# Side-chain changes in a nanobody designed against a Trichinella immunoglobulin domain

The site on this putative immunoglobulin domain protein from Trichinella posed a mixed chemical problem. Its strands presented nonpolar side chains, while the neighboring loops carried acids, amides and hydroxyls. A binder had to cover the nonpolar surface without taking water away from polar groups and leaving them unpaired.

Target sequence: MWLKENVSVTALSSAEMRGELQLRCDAEGYDEPLYRWYHNGHRLRRSERVTWRGRRLTVHAVTVHDNGVYSCEAENSAGIVRSFEDYVLSLPVR

Starting nanobody: DVQLVESGGGLVQAGGSLRLSCAASGFTISDYYMYWGRQAPGKGREWVSGIFPGSDYTAYASSVKGRFTISRDNAKNTLYLQMNNLKPEDTALYYCVKVEVIYSDGGATVGSKFYWGQGTQVTVSS

In silico complex, binder last:
């Protein structure tokens, strides 16, 4: 069982106003980690707009209110790692 | 050229306070997302606190919320981290980070580029 340090959050596609933000938590480990997602340090909750499956987070219909830092945690039997190189969403304000 | 120079670290007893500074050159700090990170000996890097462009919205890691305050002085182009009620677990190399968002021709966010300072050491003794 192992879990690599220095996890990154990577965009899977470009994000634009009212579009879809798709992020991946680039953790490496065995066994396969469980994932948690954060926006500006606050734990994200599932909703119609905010979903995730494993290492992939999707935020639908993004607006300037979704701007900020997206980070993740990955946990397996070897431990917990928090992402360091986080993703910053910065849609234009008007 | 982007440069980030941290200062204000040192040795302090638990319960004490320090104020870190990050003097920035080559860009205007209020135009970019900036944050403080830290790395304790033998550990990975940890995000501590960030401040967003255009507004004074700030965010904190749960381990420091209520004790640390991020701020900036736009006239001095300097980012600050006020650290109060310091604990031994706050011992780390602290560094500031500028994040440059990369946009497509259509204005969509496509990525980020990170610029790092060299850091300033904070050591908290019990």
């Amino acid at each position: 069982m192992w879990l690599k340090e220095n996890v990154s959050v990577t965009a899977l596609s470009s994000a634009e106003m009212r579009g879809e933000l798709q992020l991946r938590c680039d953790a490496e480990g065995y066994d396969e980690p469980l994932y948690r997602w954060y926006h500006n340090g606050h734990r994200l909750r599932r909703s119609e707009r905010v979903t995730w499956r494993g290492r992939r987070l999707t935020v639908h219909a993004v607006t300037v209110h979704d701007n900020g830092v997206y980070s993740c945690e990955a946990e397996n039997s070897a431990g917990i790692v928090r992402s360091f190189e986080d993703y910053v969403l910065s849609l234009p304000v008007r | 050229d982007v440069q980030l120079v941290e200062s204000g670290g040192g040795l302090v007893q638990a319960g004490g306070s320090l104020r870190l500074s990050c003097a920035a050159s080559g860009f205007t700090i209020s135009d970019y997302y900036m944050y403080w990170g830290r790395q304790a000996p033998g550990k990975g890097r940890e995000w501590v606190s960030g401040i967003f462009p255009g507004s004074d919205y700030t965010a904190y890691a749960s381990s420091v919320k209520g004790r640390f305050t991020i701020s900036r002085d736009n006239a001095k182009n300097t980012l600050y981290l006020q650290m109060n009620n310091l604990k031994p677990e706050d011992t780390a190399l602290y560094y500031c980070v500028k994040v440059e968002v990369i946009y497509s021709d259509g204005g969509a966010t496509v990525g980020s580029k990170f610029y790092w300072g060299q850091g300033t050491q904070v050591t908290v003794s019990s």

All structures and effects on binding described here were computed, not measured. Residues are numbered sequentially along each chain, without an antibody numbering scheme. Each variant was made from, and compared with, the best design up to that point, called the parent.

## 1. S112R

The CDR3 change S112R was expected to reduce affinity. The binder's serine had only grazed target V88, and with arginine the complex could not be modelled reliably. A long, charged side chain may have been hard to accommodate beside this nonpolar strand residue.

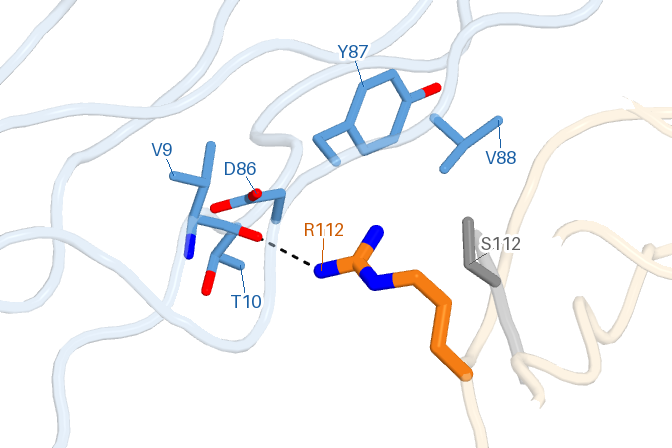
S112R near target D86, Y87 and V88, with the old side chain gray, the new one orange and target residues blue. The close-ups each come from a single predicted structure, whose polar contacts are dashed; the description keeps to bonds found in a majority of the models.

## 2. F52S

Lower affinity was predicted for F52S in CDR2. The parent's phenylalanine lay against target N40, G68 and V69, whereas the variant had no dependable placement. Serine was probably too small to cover the patch that the ring had occupied.

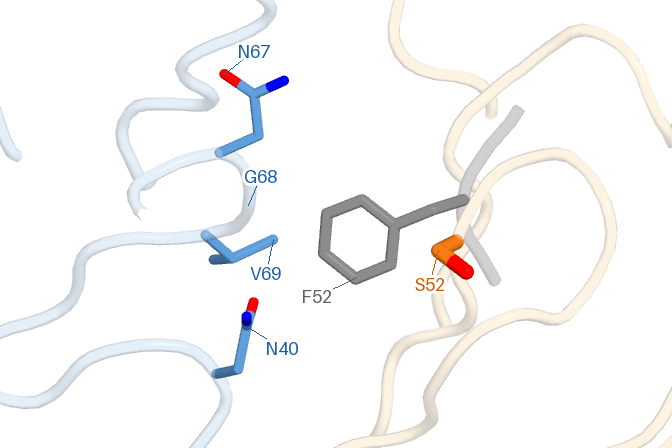
F52S beside target N40, G68 and V69.

## 3. V99L and Y103G

Together, the CDR3 changes V99L and Y103G were expected to reduce affinity. Binder V99 had rested on target V88, and binder Y103 had formed hydrogen bonds to both the backbone and side chain of target S90. No convincing complex emerged. Glycine could not replace tyrosine's side-chain bonds, and leucine may have crowded the strand, but the two effects were not separated.

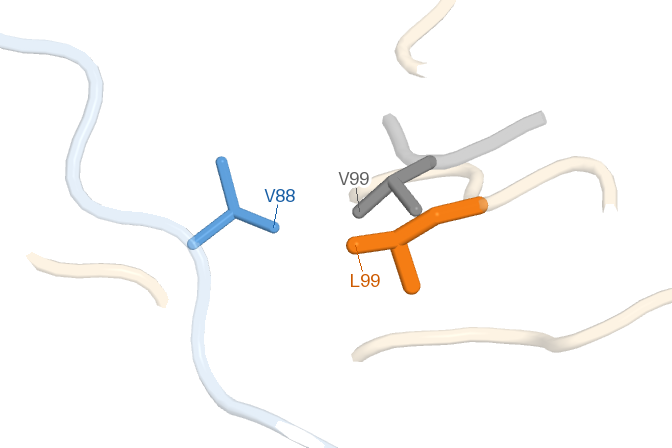
V99L next to target V88.

## 4. A108P

With A108P in CDR3, predicted affinity fell. The alanine had touched target E16, and the variant's binding position was uncertain. Proline restricts the backbone and removes an amide hydrogen, which might have disturbed the adjacent backbone hydrogen bond between binder T109 and target A15.

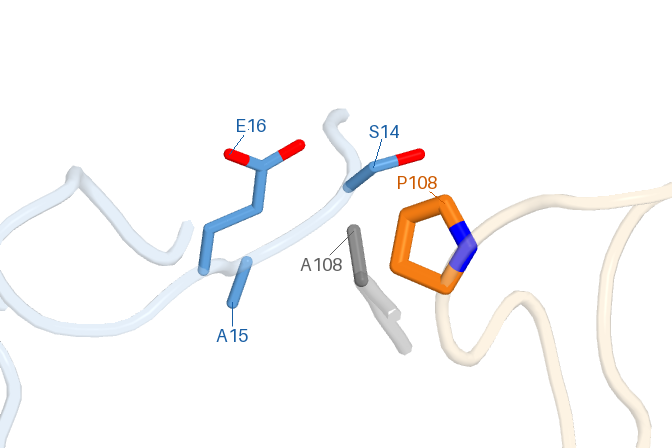
A108P alongside target S14, A15 and E16.

## 5. F52T

The F52T variant was expected to have reduced affinity. It yielded no trustworthy model of the complex. Threonine offers a methyl group that serine lacks, but this was presumably little substitute for an aromatic face spanning target N40, G68 and V69.

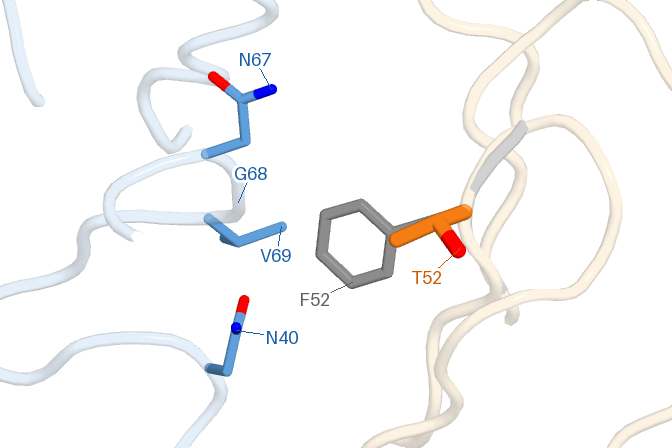
F52T laid onto the parent's pose, near target N40, G68 and V69.

## 6. A108G

A108G left expected affinity about the same, and the parent was retained. Alanine's packing against target E16 gave way to glancing contact with target S14, A15 and E16. The methyl group thus seemed dispensable, suggesting that the earlier difficulty with proline arose from its ring or backbone constraints.

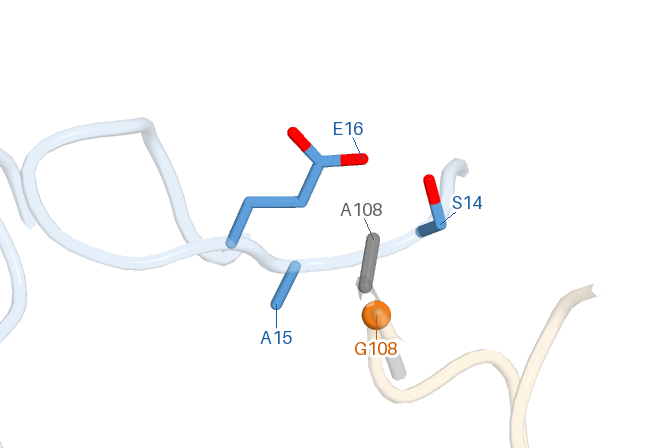
A108G with target S14, A15 and E16.

## 7. T109V and S112N

Combining T109V and S112N in CDR3 was expected to enhance affinity, and this variant became the parent. Binder V109 kept the backbone hydrogen bond to target A15, while its packing moved from target Y87 to L89, a suitable nonpolar partner. Where serine had scarcely reached target V88, binder N112 lay against target Y87 and V88 and hydrogen-bonded to the V88 backbone. Binder W116 also gained contact with target E85. Either change, or both, could have supplied the benefit.

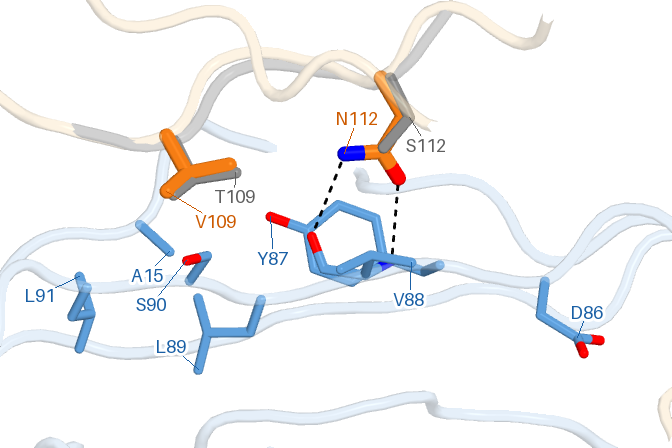
T109V and S112N among target A15, Y87, V88 and L89.

## 8. A59D

A large enhancement in affinity was predicted for A59D in CDR2, and the change was carried forward. Local contacts did not explain it: alanine had packed against target N40, while aspartate only brushed target N40 and G41. Elsewhere, the backbones of binder framework residues G44 and R45 gained hydrogen bonds to target E5 and N6, respectively. The benefit may therefore have been indirect.

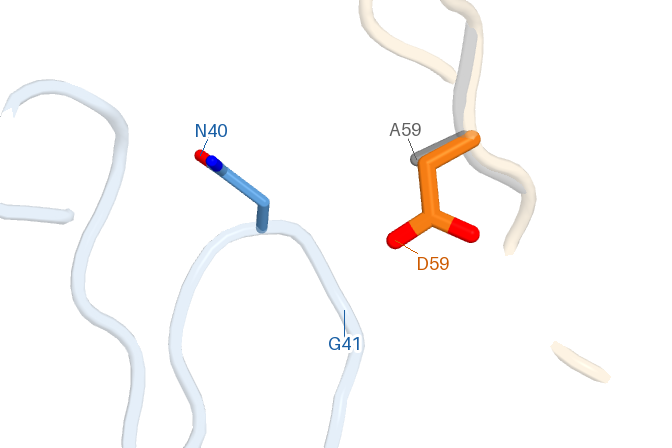
A59D near target N40 and G41, with the old binder laid onto the new pose.

## 9. F114N

The CDR3 change F114N was expected to reduce affinity sharply. Phenylalanine had packed against target E85, and asparagine formed a hydrogen bond to it instead. Glutamate has a nonpolar stem that a ring can cover, and a polar bond competing with water apparently did not make up for the lost packing.

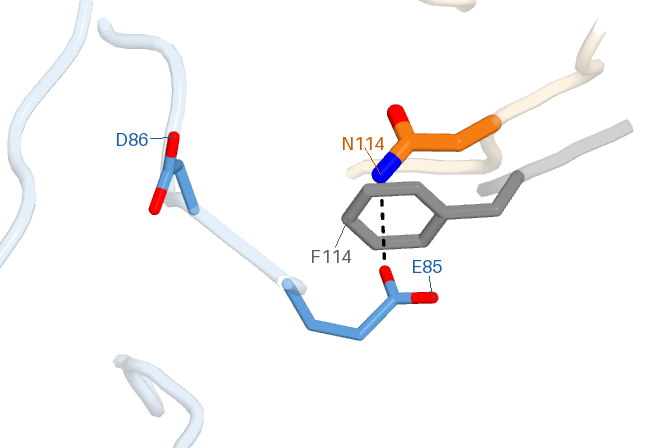
F114N beside target E85 and D86.

## 10. V101I

Predicted affinity dropped steeply with V101I in CDR3. Both side chains contacted target V88 and S90, but the binder shifted. Its W47 gained contact with target N40 and V69, and its F52 with target N67. Meanwhile, binder Y35, G44 and R45 lost their respective hydrogen bonds to the target's F84 backbone, E5 and N6. One extra carbon may have been enough to displace a closely fitted interface.

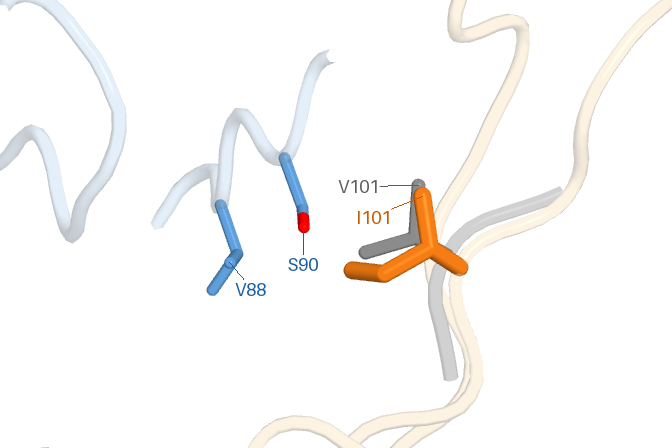
V101I with target V88 and S90.

## 11. F52Y

F52Y was expected to enhance affinity and was kept in the new parent. The ring remained on target N40 and V69, exchanging contact with target G68 for G41. In addition, binder Y33 gained a hydrogen bond to target D86, binder P53 met target V69, and binder Y57 met target H42. Unlike serine or threonine, tyrosine preserved the aromatic surface. Its hydroxyl had no identified hydrogen bond to the target, so the gain may have come through the seating of its neighbors.

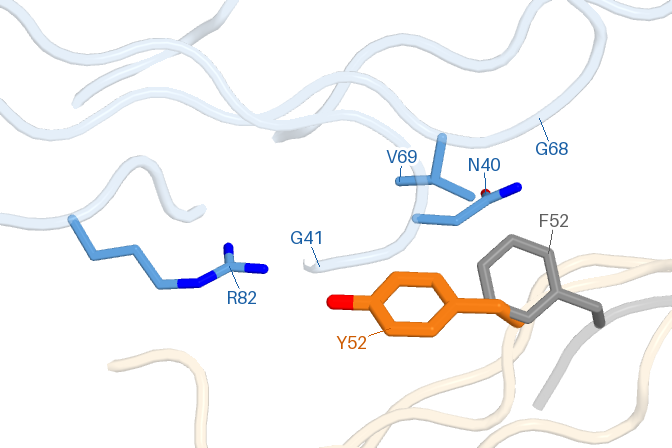
F52Y among target N40, G41, G68 and V69.

## 12. Y57F

No appreciable effect on affinity was expected from Y57F in CDR2, so tyrosine stayed. Either ring packed against target H42, suggesting that the hydroxyl contributed little in this parent.

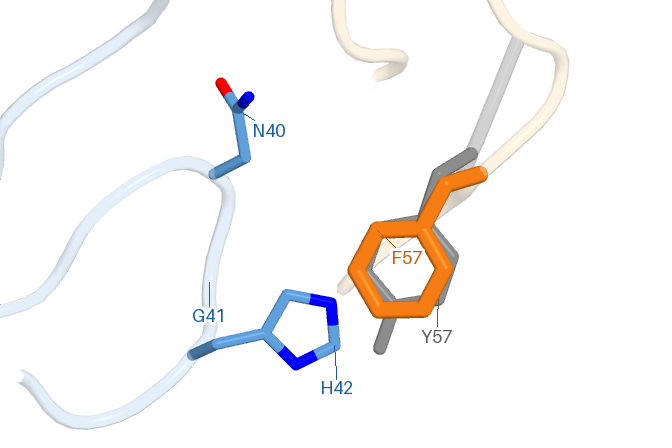
Y57F near target N40, G41 and H42.

## 13. Y33F and V109Y

Pairing Y33F in CDR1 with V109Y in CDR3 was expected to reduce affinity greatly. In the parent, Y33 covered target V69, D86 and V88 and hydrogen-bonded to D86, while V109 touched target L89 and paired with the backbone of target A15. The variant could not be placed with confidence. Loss of the hydroxyl at binder position 33 and excess bulk at 109 were both plausible causes, and neither was tested alone.

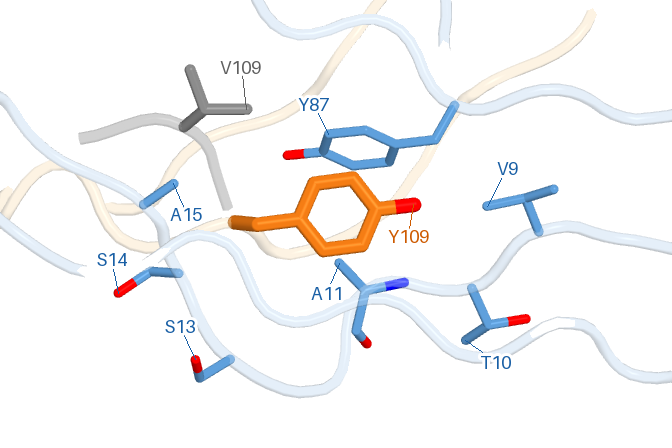
V109Y laid onto the parent's pose, near target S14, A15 and Y87.

## 14. Y33V

Y33V brought a large reduction in predicted affinity. Valine retained contact with target V88 but reached neither V69 nor D86. Binder Y35 also lost its packing and hydrogen bond with target F84, and binder W47 lost contact with target R82. The short side chain seemed unable to bridge the nonpolar and acidic parts of the site as tyrosine had.

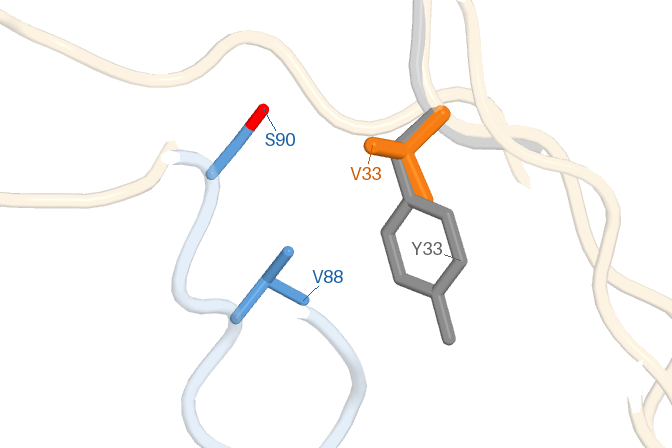
Y33V near target V88 and S90, with the old binder laid onto the new pose.

## 15. Y52W and Y57T

Much lower affinity was expected when Y52W and Y57T were combined in CDR2. Tryptophan kept the contacts with target N40, G41 and V69 and added a hydrogen bond to N40. However, threonine made no lasting contact where tyrosine had met target H42, and binder P53 came away from target V69. Losing the ring at binder position 57 was a plausible cause, although a cost from the larger tryptophan could not be excluded.

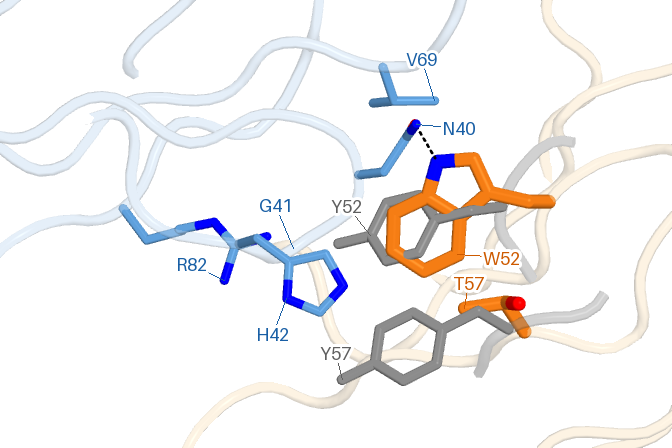
Y52W and Y57T with target N40, G41, H42 and V69.

## 16. Y52E

Y52E was expected to reduce affinity substantially. Glutamate merely skimmed target N67, abandoning tyrosine's contacts with target N40, G41 and V69. The neighboring interactions that had accompanied F52Y, involving binder Y33, P53 and Y57, also disappeared. As with serine and threonine, the likely problem was the absence of a ring, here perhaps compounded by charge near a nonpolar patch.

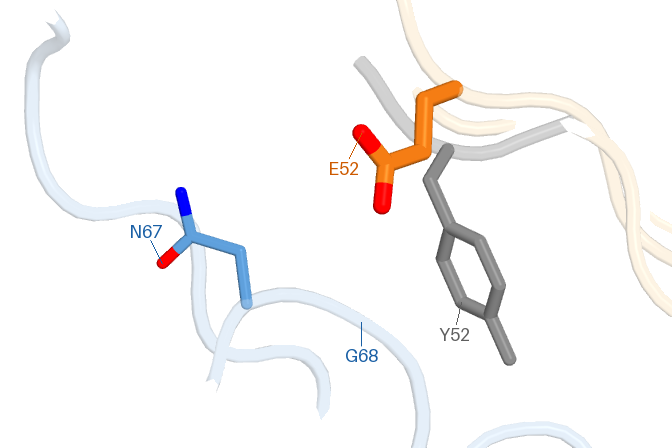
Y52E near target N67 and G68, with the old binder laid onto the new pose.

## 17. Y33M

For Y33M, the prediction was a severe reduction in affinity. Methionine preserved packing against target V69 and V88 but not the hydrogen bond to target D86. The binder moved: its Y35 left target F84 for V69, its W47 met target N40 and G41, and its G44 lost the bond to target E5. Together with Y33V, this suggested that nonpolar contact alone was insufficient at binder position 33.

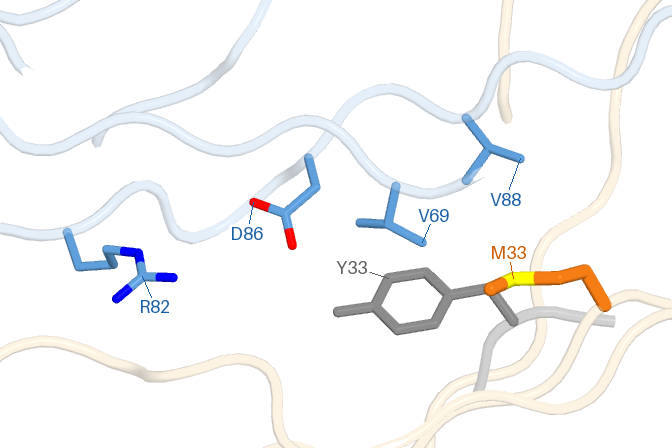
Y33M among target V69, D86 and V88.

## The resulting design

The best design was variant 11, which carried F52Y, A59D, T109V and S112N. Together, these changes were expected to enhance affinity greatly over the starting nanobody, and the interface was modelled with confidence.

Final sequence: DVQLVESGGGLVQAGGSLRLSCAASGFTISDYYMYWGRQAPGKGREWVSGIYPGSDYTDYASSVKGRFTISRDNAKNTLYLQMNNLKPEDTALYYCVKVEVIYSDGGAVVGNKFYWGQGTQVTVSS

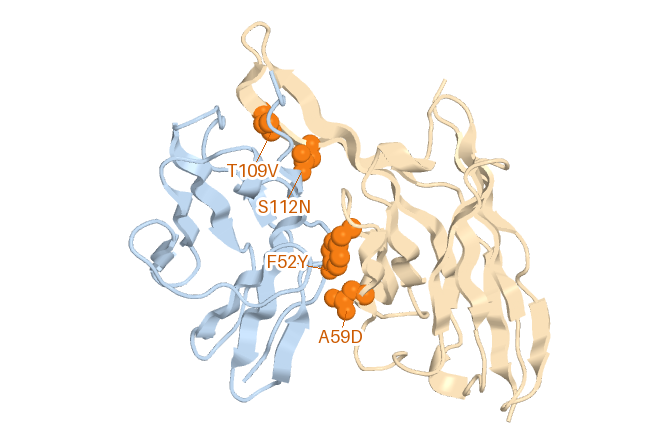
The whole final complex, with the target pale blue, the binder pale orange and side chains that differ from the start as orange spheres.

## What this target wants from a binder

The predictions favored aromatic coverage around target V69 and V88, with polar groups placed to meet specific partners. Binder position 33 favored tyrosine, which spanned both valines and bonded to target D86. At binder position 52, tyrosine was preferred to phenylalanine, and both to serine, threonine or glutamate. Either tyrosine or phenylalanine served at binder 57 against target H42, while binder 114 favored phenylalanine over asparagine against target E85.

Along target Y87 to S90, the favored CDR3 used compact valines at 99, 101 and 109, with hydrogen bonds from Y103 and N112. Binder V109 and N112 were supported only as a pair, and V99 and Y103 were likewise changed only together. Binder Y35, R45, W47 and Y95 surrounded target F84. Aspartate was strongly favored over alanine at binder 59, possibly through the framework hydrogen bonds to target E5 and N6 that appeared with it.

In the binder, the predictions argued against removing the interface rings, enlarging V101 to isoleucine, or placing proline at 108 or arginine at 112. A new hydrogen bond did not guarantee a gain in predicted affinity. The favored changes added interactions while leaving most of the existing packing in place.